# A nanobody against a DUF1287 domain-containing protein

The surface that the binder covers is a patch of strands and adjoining loops on a DUF1287 domain-containing protein from Bacteroidota. It presents a mixture of nonpolar, polar and charged side chains to a nanobody (VHH). Binding has not been measured, and every structure and effect described here is a computed prediction.

Target sequence, possibly one domain of the protein: MPNLRRFFERHNSSIAVTSLESDYLPGDIVSWVLSNGLTHIGIVSSNKIKGGANRYYIVHNIGAGQVYEDCLFQFKITGHYRYEP

Starting nanobody: QVQLVESGGGLVQPGGSLRLSCAASGSGPLYGGVGWYRQAPGKQRELVAHITYGGRTNYADSVKGRFTISRDNAKNTVYLQMNSLKPEDTAVYYCNEDAYYGSTITGGYYGASDSWGQGTQVTVSS

The two are predicted to dock like this:
Amino acid sequence: MPNLRRFFERHNSSIAVTSLESDYLPGDIVSWVLSNGLTHIGIVSSNKIKGGANRYYIVHNIGAGQVYEDCLFQFKITGHYRYEP
Amino acid sequence: QVQLVESGGGLVQPGGSLRLSCAASGSGPLYGGVGWYRQAPGKQRELVAHITYGGRTNYADSVKGRFTISRDNAKNTVYLQMNSLKPEDTAVYYCNEDAYYGSTITGGYYGASDSWGQGTQVTVSS
Repeated sequence: MPNLRRFFERHNSSIAVTSLESDYLPGDIVSWVLSNGLTHIGIVSSNKIKGGANRYYIVHNIGAGQVYEDCLFQFKITGHYRYEP
Repeated sequence: QVQLVESGGGLVQPGGSLRLSCAASGSGPLYGGVGWYRQAPGKQRELVAHITYGGRTNYADSVKGRFTISRDNAKNTVYLQMNSLKPEDTAVYYCNEDAYYGSTITGGYYGASDSWGQGTQVTVSS
């Protein structure tokens, strides 16, 4: 089974990886690489970070449950995907 | 995980400055957030400053305005510029990369890794 990155690239859903917060919109999928070579994937939520930031909490599974974290730029982003019906 | 090597410590007078460096052992990449921590004799290790891969910073109240954390992702290196040093800043300073704890299948969480370097001694004394 192809990984999620290859799926979105094959369906032309891949969009640029940028350092600009406003480029990451609710429903977008983001992938990161960790220094040990493992990858992680999350979804940009609709929960906007307060205080004038132009970014949203990331929804991902951590531990026993789903969590919302302000981690968009915490690690190196390797992919950014948007699926449009 | 990646073990980081600290350098740049030394003996300085009160009011002096030092710049600490934090680099991956070997040629490994540094893709995570990095924290600087310090431990004085008889005390617990405490977070001093943190920087994400994307450059967002956070500081302990005791060092705000005096210390600046920065990073050069092309060099896989993180720095701590320490100005207006006080005797209370005397400690061994460690850097540590955020790690993902748990399984990629069941999820996990981010925090300081269990892998600590030898640190670099900072001594502020007349």

Residues are numbered sequentially along each chain, not by an antibody scheme. Each design is made from, and compared with, the best one so far, called the working design.

## Tyrosines of the three binding loops

The first design makes the change Y31I in CDR1. The starting nanobody has no reliable placement on the target, so its residues have no assignable partners. Introducing Y31I brings a decline in predicted binding. The placement stays uncertain, and no contact explains the loss.

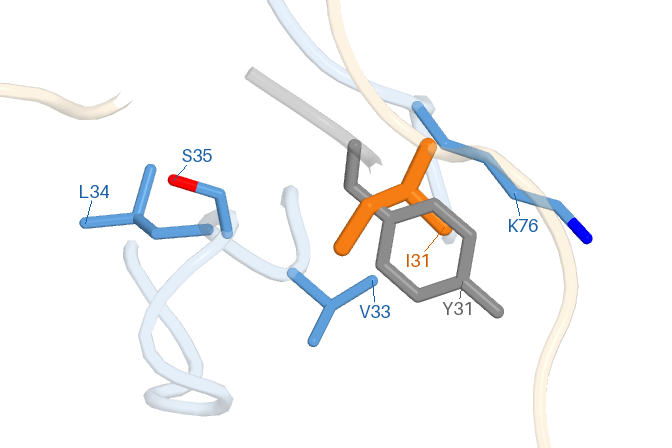
Y31I near target V33, L34, S35 and K76, with the old side chain in gray, the new one in orange and target residues in blue. In every panel, a dashed line is a polar contact in that particular model; the text follows the consensus of the predictions, so the two can differ.

The next design combines G33R in CDR1 with Y100R in CDR3. With these changes, the binder is predicted to hold the target less firmly. It gains two long, positive side chains but still has no definite binding mode.

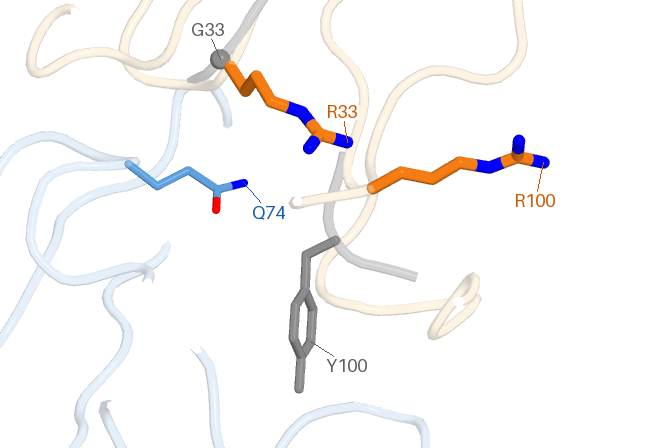
Y100R and G33R near target Q74, with the old binder laid onto the new pose.

Y31R and Y100A replace two aromatic rings, one with a charged chain and one with a methyl group. In sum, the pair is a predicted setback. No dependable interface emerges to show which change matters.

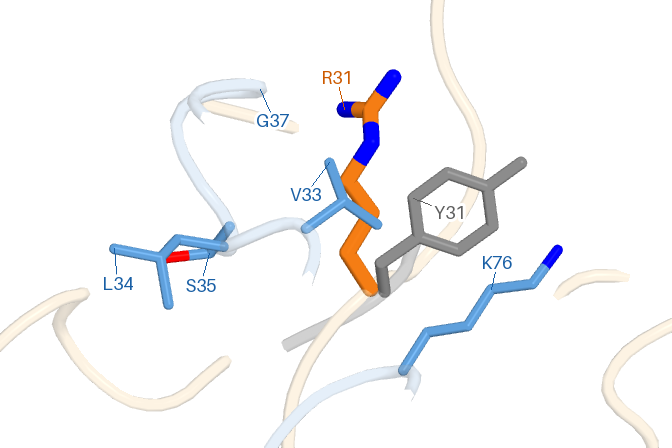
Y31R with target V33, L34, S35, G37 and K76.

Y53L in CDR2 and Y110T in CDR3 exchange two other tyrosines for smaller residues. Together they weaken the computed affinity for the target. The binder's position, and with it the cause, remains unresolved.

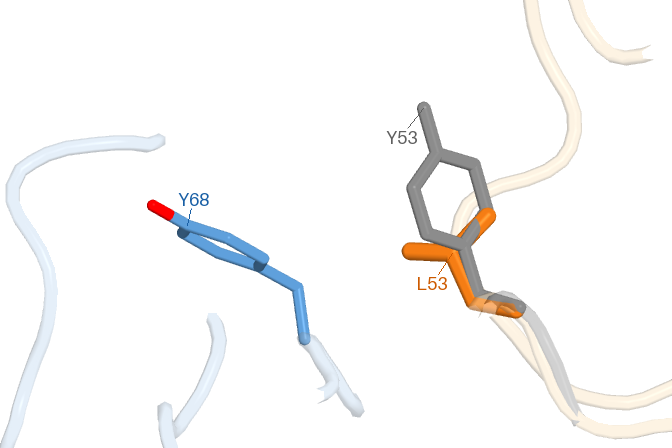
Y53L near target Y68, with the old binder laid onto the new pose.

Y53E, D98Y and Y110F add an acid to CDR2 and make CDR3 less polar. Introducing all three gives a decline in modelled binding, again without a trustworthy pose. The starting nanobody remains the working design.

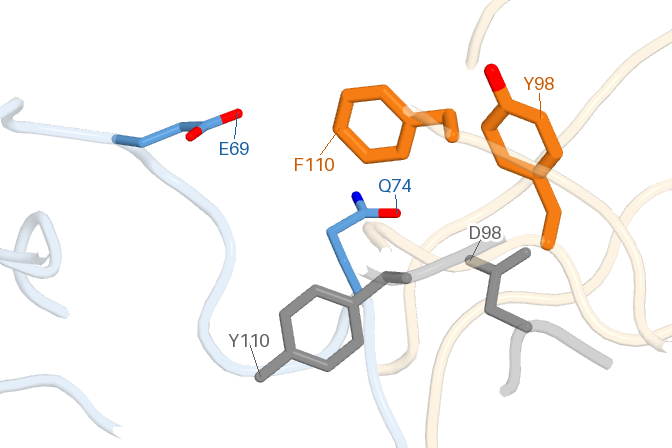
Y110F and D98Y near target E69 and Q74, with the old binder laid onto the new pose.

Y110G and A112L remove a ring from CDR3 and enlarge a nearby nonpolar side chain. With this pair, the binder is predicted to hold the target more firmly, and both changes are carried forward. The nanobody now takes a defined position, although neither G110 nor L112 keeps a steady contact with the target. The benefit may be indirect, perhaps through the shape of the loop, and cannot be assigned to either change alone.

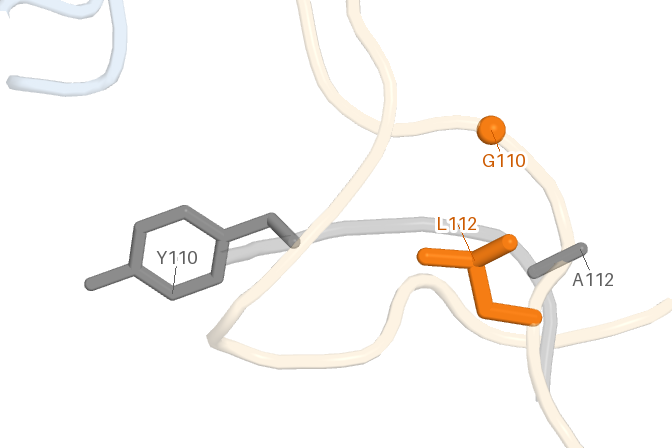
Y110G and A112L, with the old binder laid onto the new pose and no target residue close enough to draw.

## CDR3 and the patch around target L34

Y100I alters a CDR3 tyrosine that rests against target L34, H40 and H60 and hydrogen-bonds to H60. The net result is a predicted improvement, and I100 enters the working design. The isoleucine contacts target L34, H40, I62 and F75, while binder D98 gains a contact with target Q74. A compact, branched hydrocarbon probably fits this largely nonpolar patch well enough to outweigh the lost hydrogen bond.

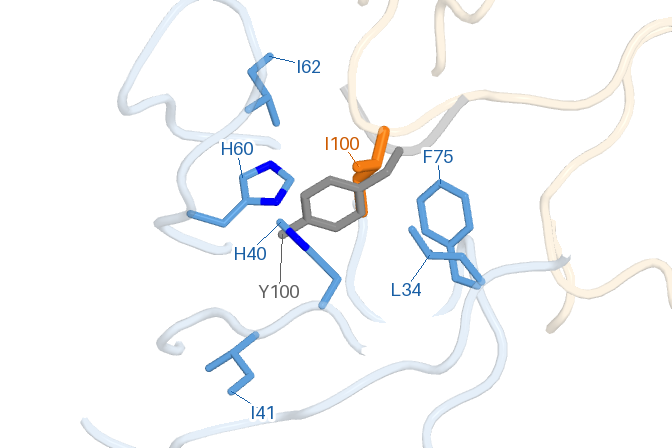
Y100I among target L34, H40, H60, I62 and F75.

I100W puts a large ring system where isoleucine meets target L34, H40, I62 and F75. The change weakens predicted affinity, so I100 stays. Tryptophan reaches target W32 and H60 and keeps L34, H40 and F75, but loses I62. Both tyrosine and tryptophan fare worse than isoleucine, which suggests that shape matters more here than size.

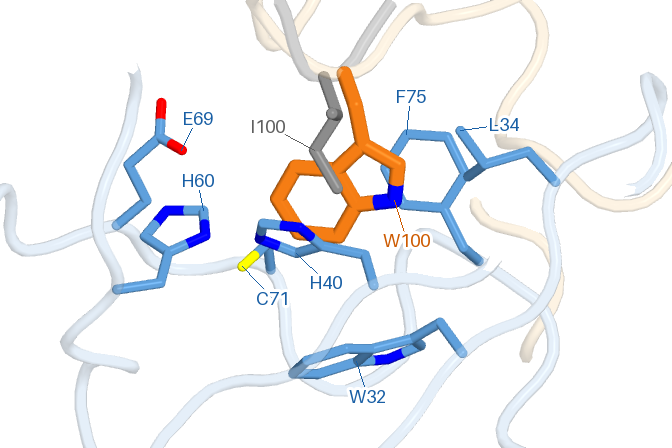
I100W among target W32, L34, H40, H60 and F75.

## The target loops around F75 and S35

Y53I changes a CDR2 residue that lies against target F75 and K76 and forms backbone-to-backbone hydrogen bonds with target F73 and Q74. Introducing it produces a large decline in predicted binding. The nanobody can no longer be placed reliably. A β-branched side chain may be unable to replace the flat ring, and may also disturb the backbone pairing.

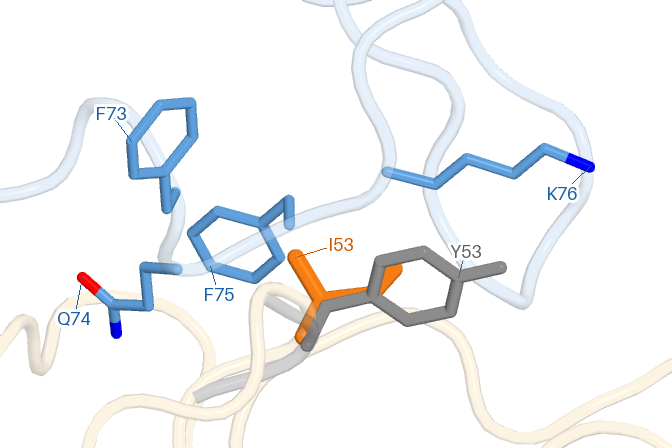
Y53I beside target F73, Q74, F75 and K76, with the variant laid onto the earlier pose.

A99V and S103G come together in CDR3, where A99 only grazes target F75 and S103 has no lasting partner. With these changes, the binder is expected to hold the target far less firmly. Neither new residue makes a steady contact, so the contacts do little to explain so large a loss.

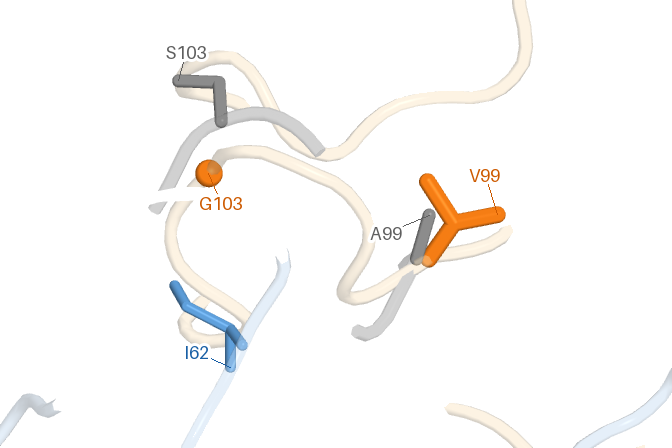
A99V and S103G with target I62.

T52L, R56W and E97H replace three polar binder residues. T52 touches target Q74 and hydrogen-bonds to the backbone of target F73. R56 forms a salt bridge with target E21 while lying near the like charge of target R55, and E97 hydrogen-bonds to target S35. Overall, the design is a large predicted setback. Its pose becomes uncertain, plausibly because several polar links are disrupted at once, though their separate contributions are unknown.

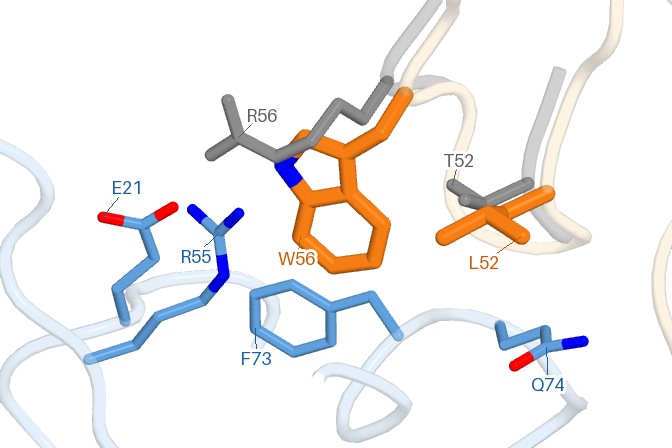
R56W and T52L near target E21, R55, F73 and Q74, with the variant laid onto the earlier pose.

The next design carries P29S, G32N and I100P. In CDR1, P29 brushes target S35 and G32 brushes target S35, Q74 and F75, while binder I100 occupies its nonpolar patch. The combination lowers the computed affinity and is dropped. S29 and N32 both gain hydrogen bonds to target S35, but P100 retains only target L34 and F75, and binder D98 loses its contacts with target Q74 and F75. The reduced CDR3 packing may cost more than the new bonds return.

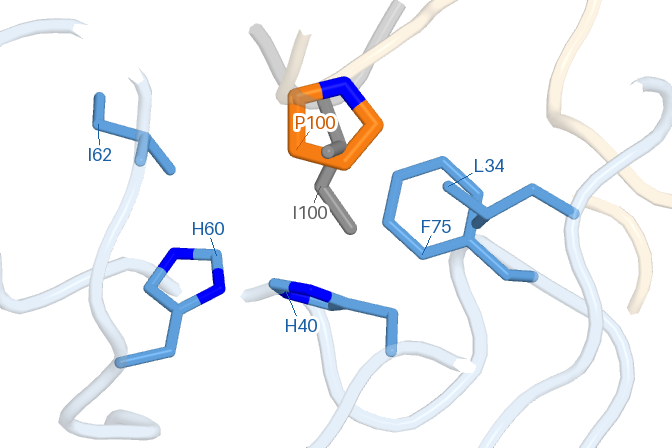
I100P among target L34, H40, H60, I62 and F75.

G54Y adds a side chain to a CDR2 glycine whose only link is a backbone-to-backbone hydrogen bond with target F73. Introducing it yields an improvement in predicted binding, and Y54 joins the working design. The tyrosine keeps that bond, lies against target S19, F73, K76 and I77, and hydrogen-bonds to the backbone of I77. The ring appears to cover surface that glycine leaves bare, with the hydroxyl supplying a polar anchor.

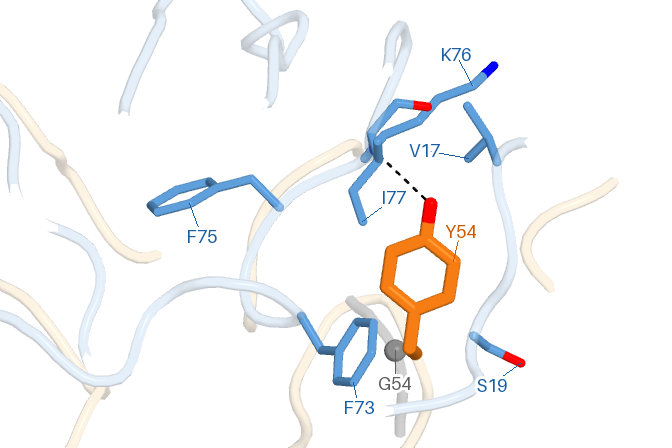
G54Y with target S19, F73, K76 and I77.

## CDR3 beside target I62

S103G is now made alone, at a serine that lightly touches target I62. With it, the binder is predicted to hold the target about as firmly, and the working design keeps S103. Glycine makes the same marginal contact, and binder I105 gains one with target F75. This points to A99V as the likelier cause of the earlier large loss, although the working design has since acquired Y54.

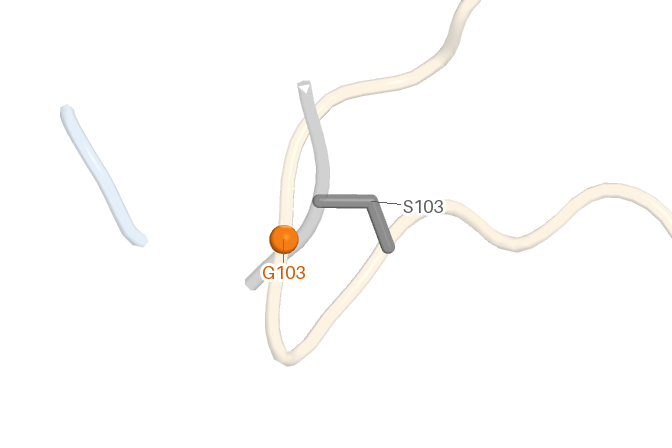
S103G, with no target residue close enough to draw.

## The binder loops around target F73 and Q74

P29V, L30I and Y54R alter two CDR1 residues that skim target S35, along with the tyrosine that covers target S19, F73, K76 and I77. Taken together, they are a large predicted setback. No reliable pose remains. Arginine may suit the site poorly, with its positive charge near target K76, but the CDR1 changes could also be responsible.

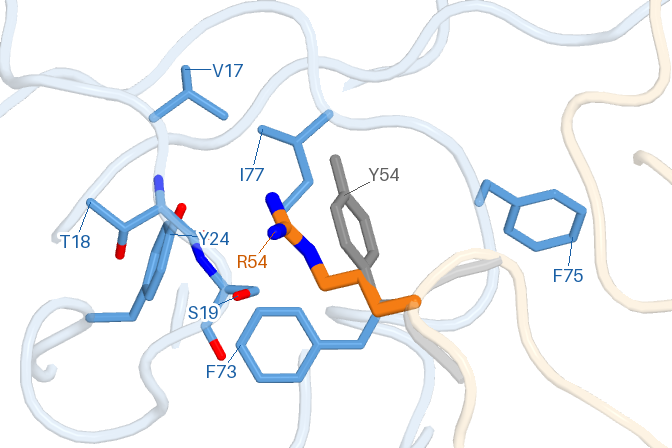
Y54R near target S19, F73, F75 and I77, with the variant laid onto the earlier pose.

Another design joins Y54R to G32N and T52Y. Besides the same tyrosine, it replaces G32, in slight contact with target S35, Q74 and F75, and T52, which leans on target Q74. These changes sharply weaken predicted affinity, and the placement is again uncertain. Y54R is common to both losses but is never tested alone, and a bulky ring at binder position 52 could also crowd the interface.

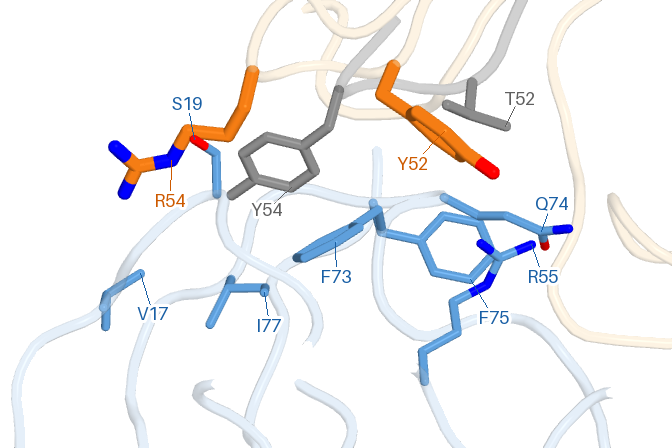
Y54R and T52Y near target S19, R55, F73, Q74 and I77.

D98L, T104Q and Y109N all fall in CDR3. D98 contacts target Q74 and F75 and hydrogen-bonds to Q74, T104 grazes target E69, and the backbone of Y109 bonds to target Q74. Introducing the set leads to a decline in modelled binding, leaving the working design unchanged. L98 only skims the former partners of D98, and Q104 and N109 have no steady ones. Binder H50 gains a hydrogen bond to target Q74, which apparently does not make up for the lost interactions.

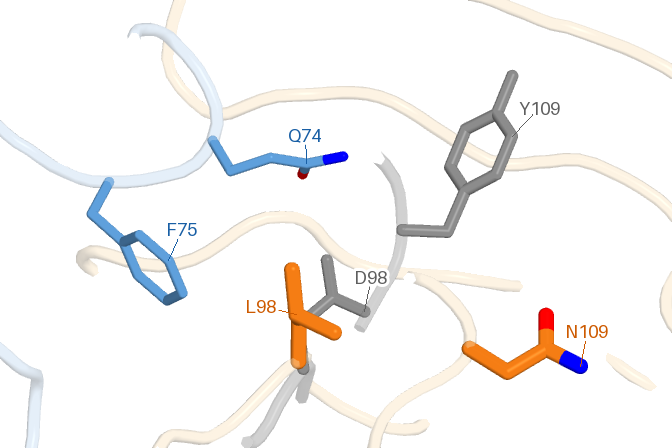
D98L and Y109N with target Q74 and F75.

G33P, T52I and D114S span all three loops. The backbone of G33 hydrogen-bonds to that of target Q74, T52 rests on the same residue, and D114 has no steady partner. With these changes, the binder is predicted to hold the target more firmly, and all three are kept. P33 sits against target Q74 and F75, and I52 against target F73 and Q74. Position 33 gives up its backbone bond, and binder D98 loses its bond to target Q74 and its contact with F75. Added nonpolar packing around the two target phenylalanines probably outweighs these losses, though no single change can be credited.

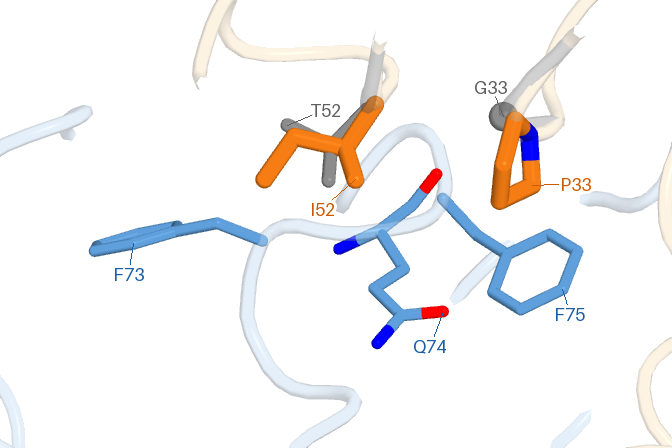
T52I and G33P with target F73, Q74 and F75.

## The assembled interface

The best design overall carries G33P, T52I, G54Y, Y100I, Y110G, A112L and D114S. It is predicted to bind far better than the starting nanobody, and its interface is modelled with confidence.

Final nanobody: QVQLVESGGGLVQPGGSLRLSCAASGSGPLYGPVGWYRQAPGKQRELVAHIIYYGRTNYADSVKGRFTISRDNAKNTVYLQMNSLKPEDTAVYYCNEDAIYGSTITGGYGGLSSSWGQGTQVTVSS

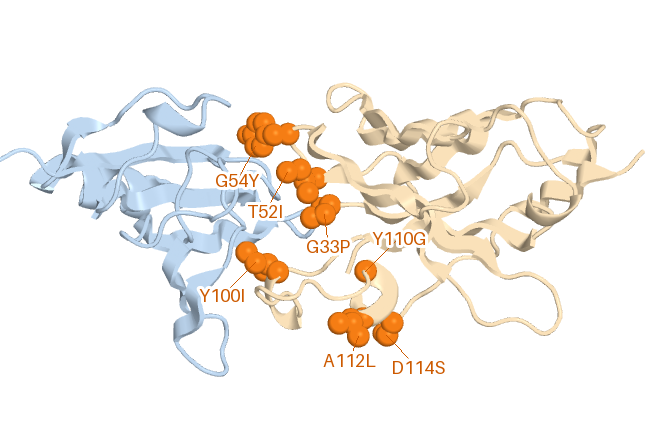
The whole final complex, with the target in pale blue, the binder in pale orange and side chains that differ from the start as orange spheres.

The predictions favor a binder built around the target stretch from F73 to I77. Binder Y53 and Y54 pair with its backbone and lay their rings against it, while compact nonpolar residues at binder positions 33 and 52 cover target F73, Q74 and F75. At binder position 100, isoleucine is preferred to tyrosine or tryptophan, and in the final complex it meets target L34, H40, H60 and F75.

Around this core, binder Y31 spans target V33, L34, S35 and K76. Binder E97 hydrogen-bonds to target S35, and binder R56 now forms its salt bridge with target D70. Further along CDR3, Y101 meets target I62, and T104 and I105 meet target E69.

The predictions argue against isoleucine in place of binder Y31 or Y53. With less certainty, because these changes come in groups, they also disfavor arginine at binder position 54, valine at 99, proline at 100, leucine or tyrosine at 52, and replacement of the charged residues at 56, 97 and 98. Overall, they favor close-fitting nonpolar and aromatic side chains that preserve the CDR2 backbone pairing, rather than extra bulk or additional hydrogen bonds alone.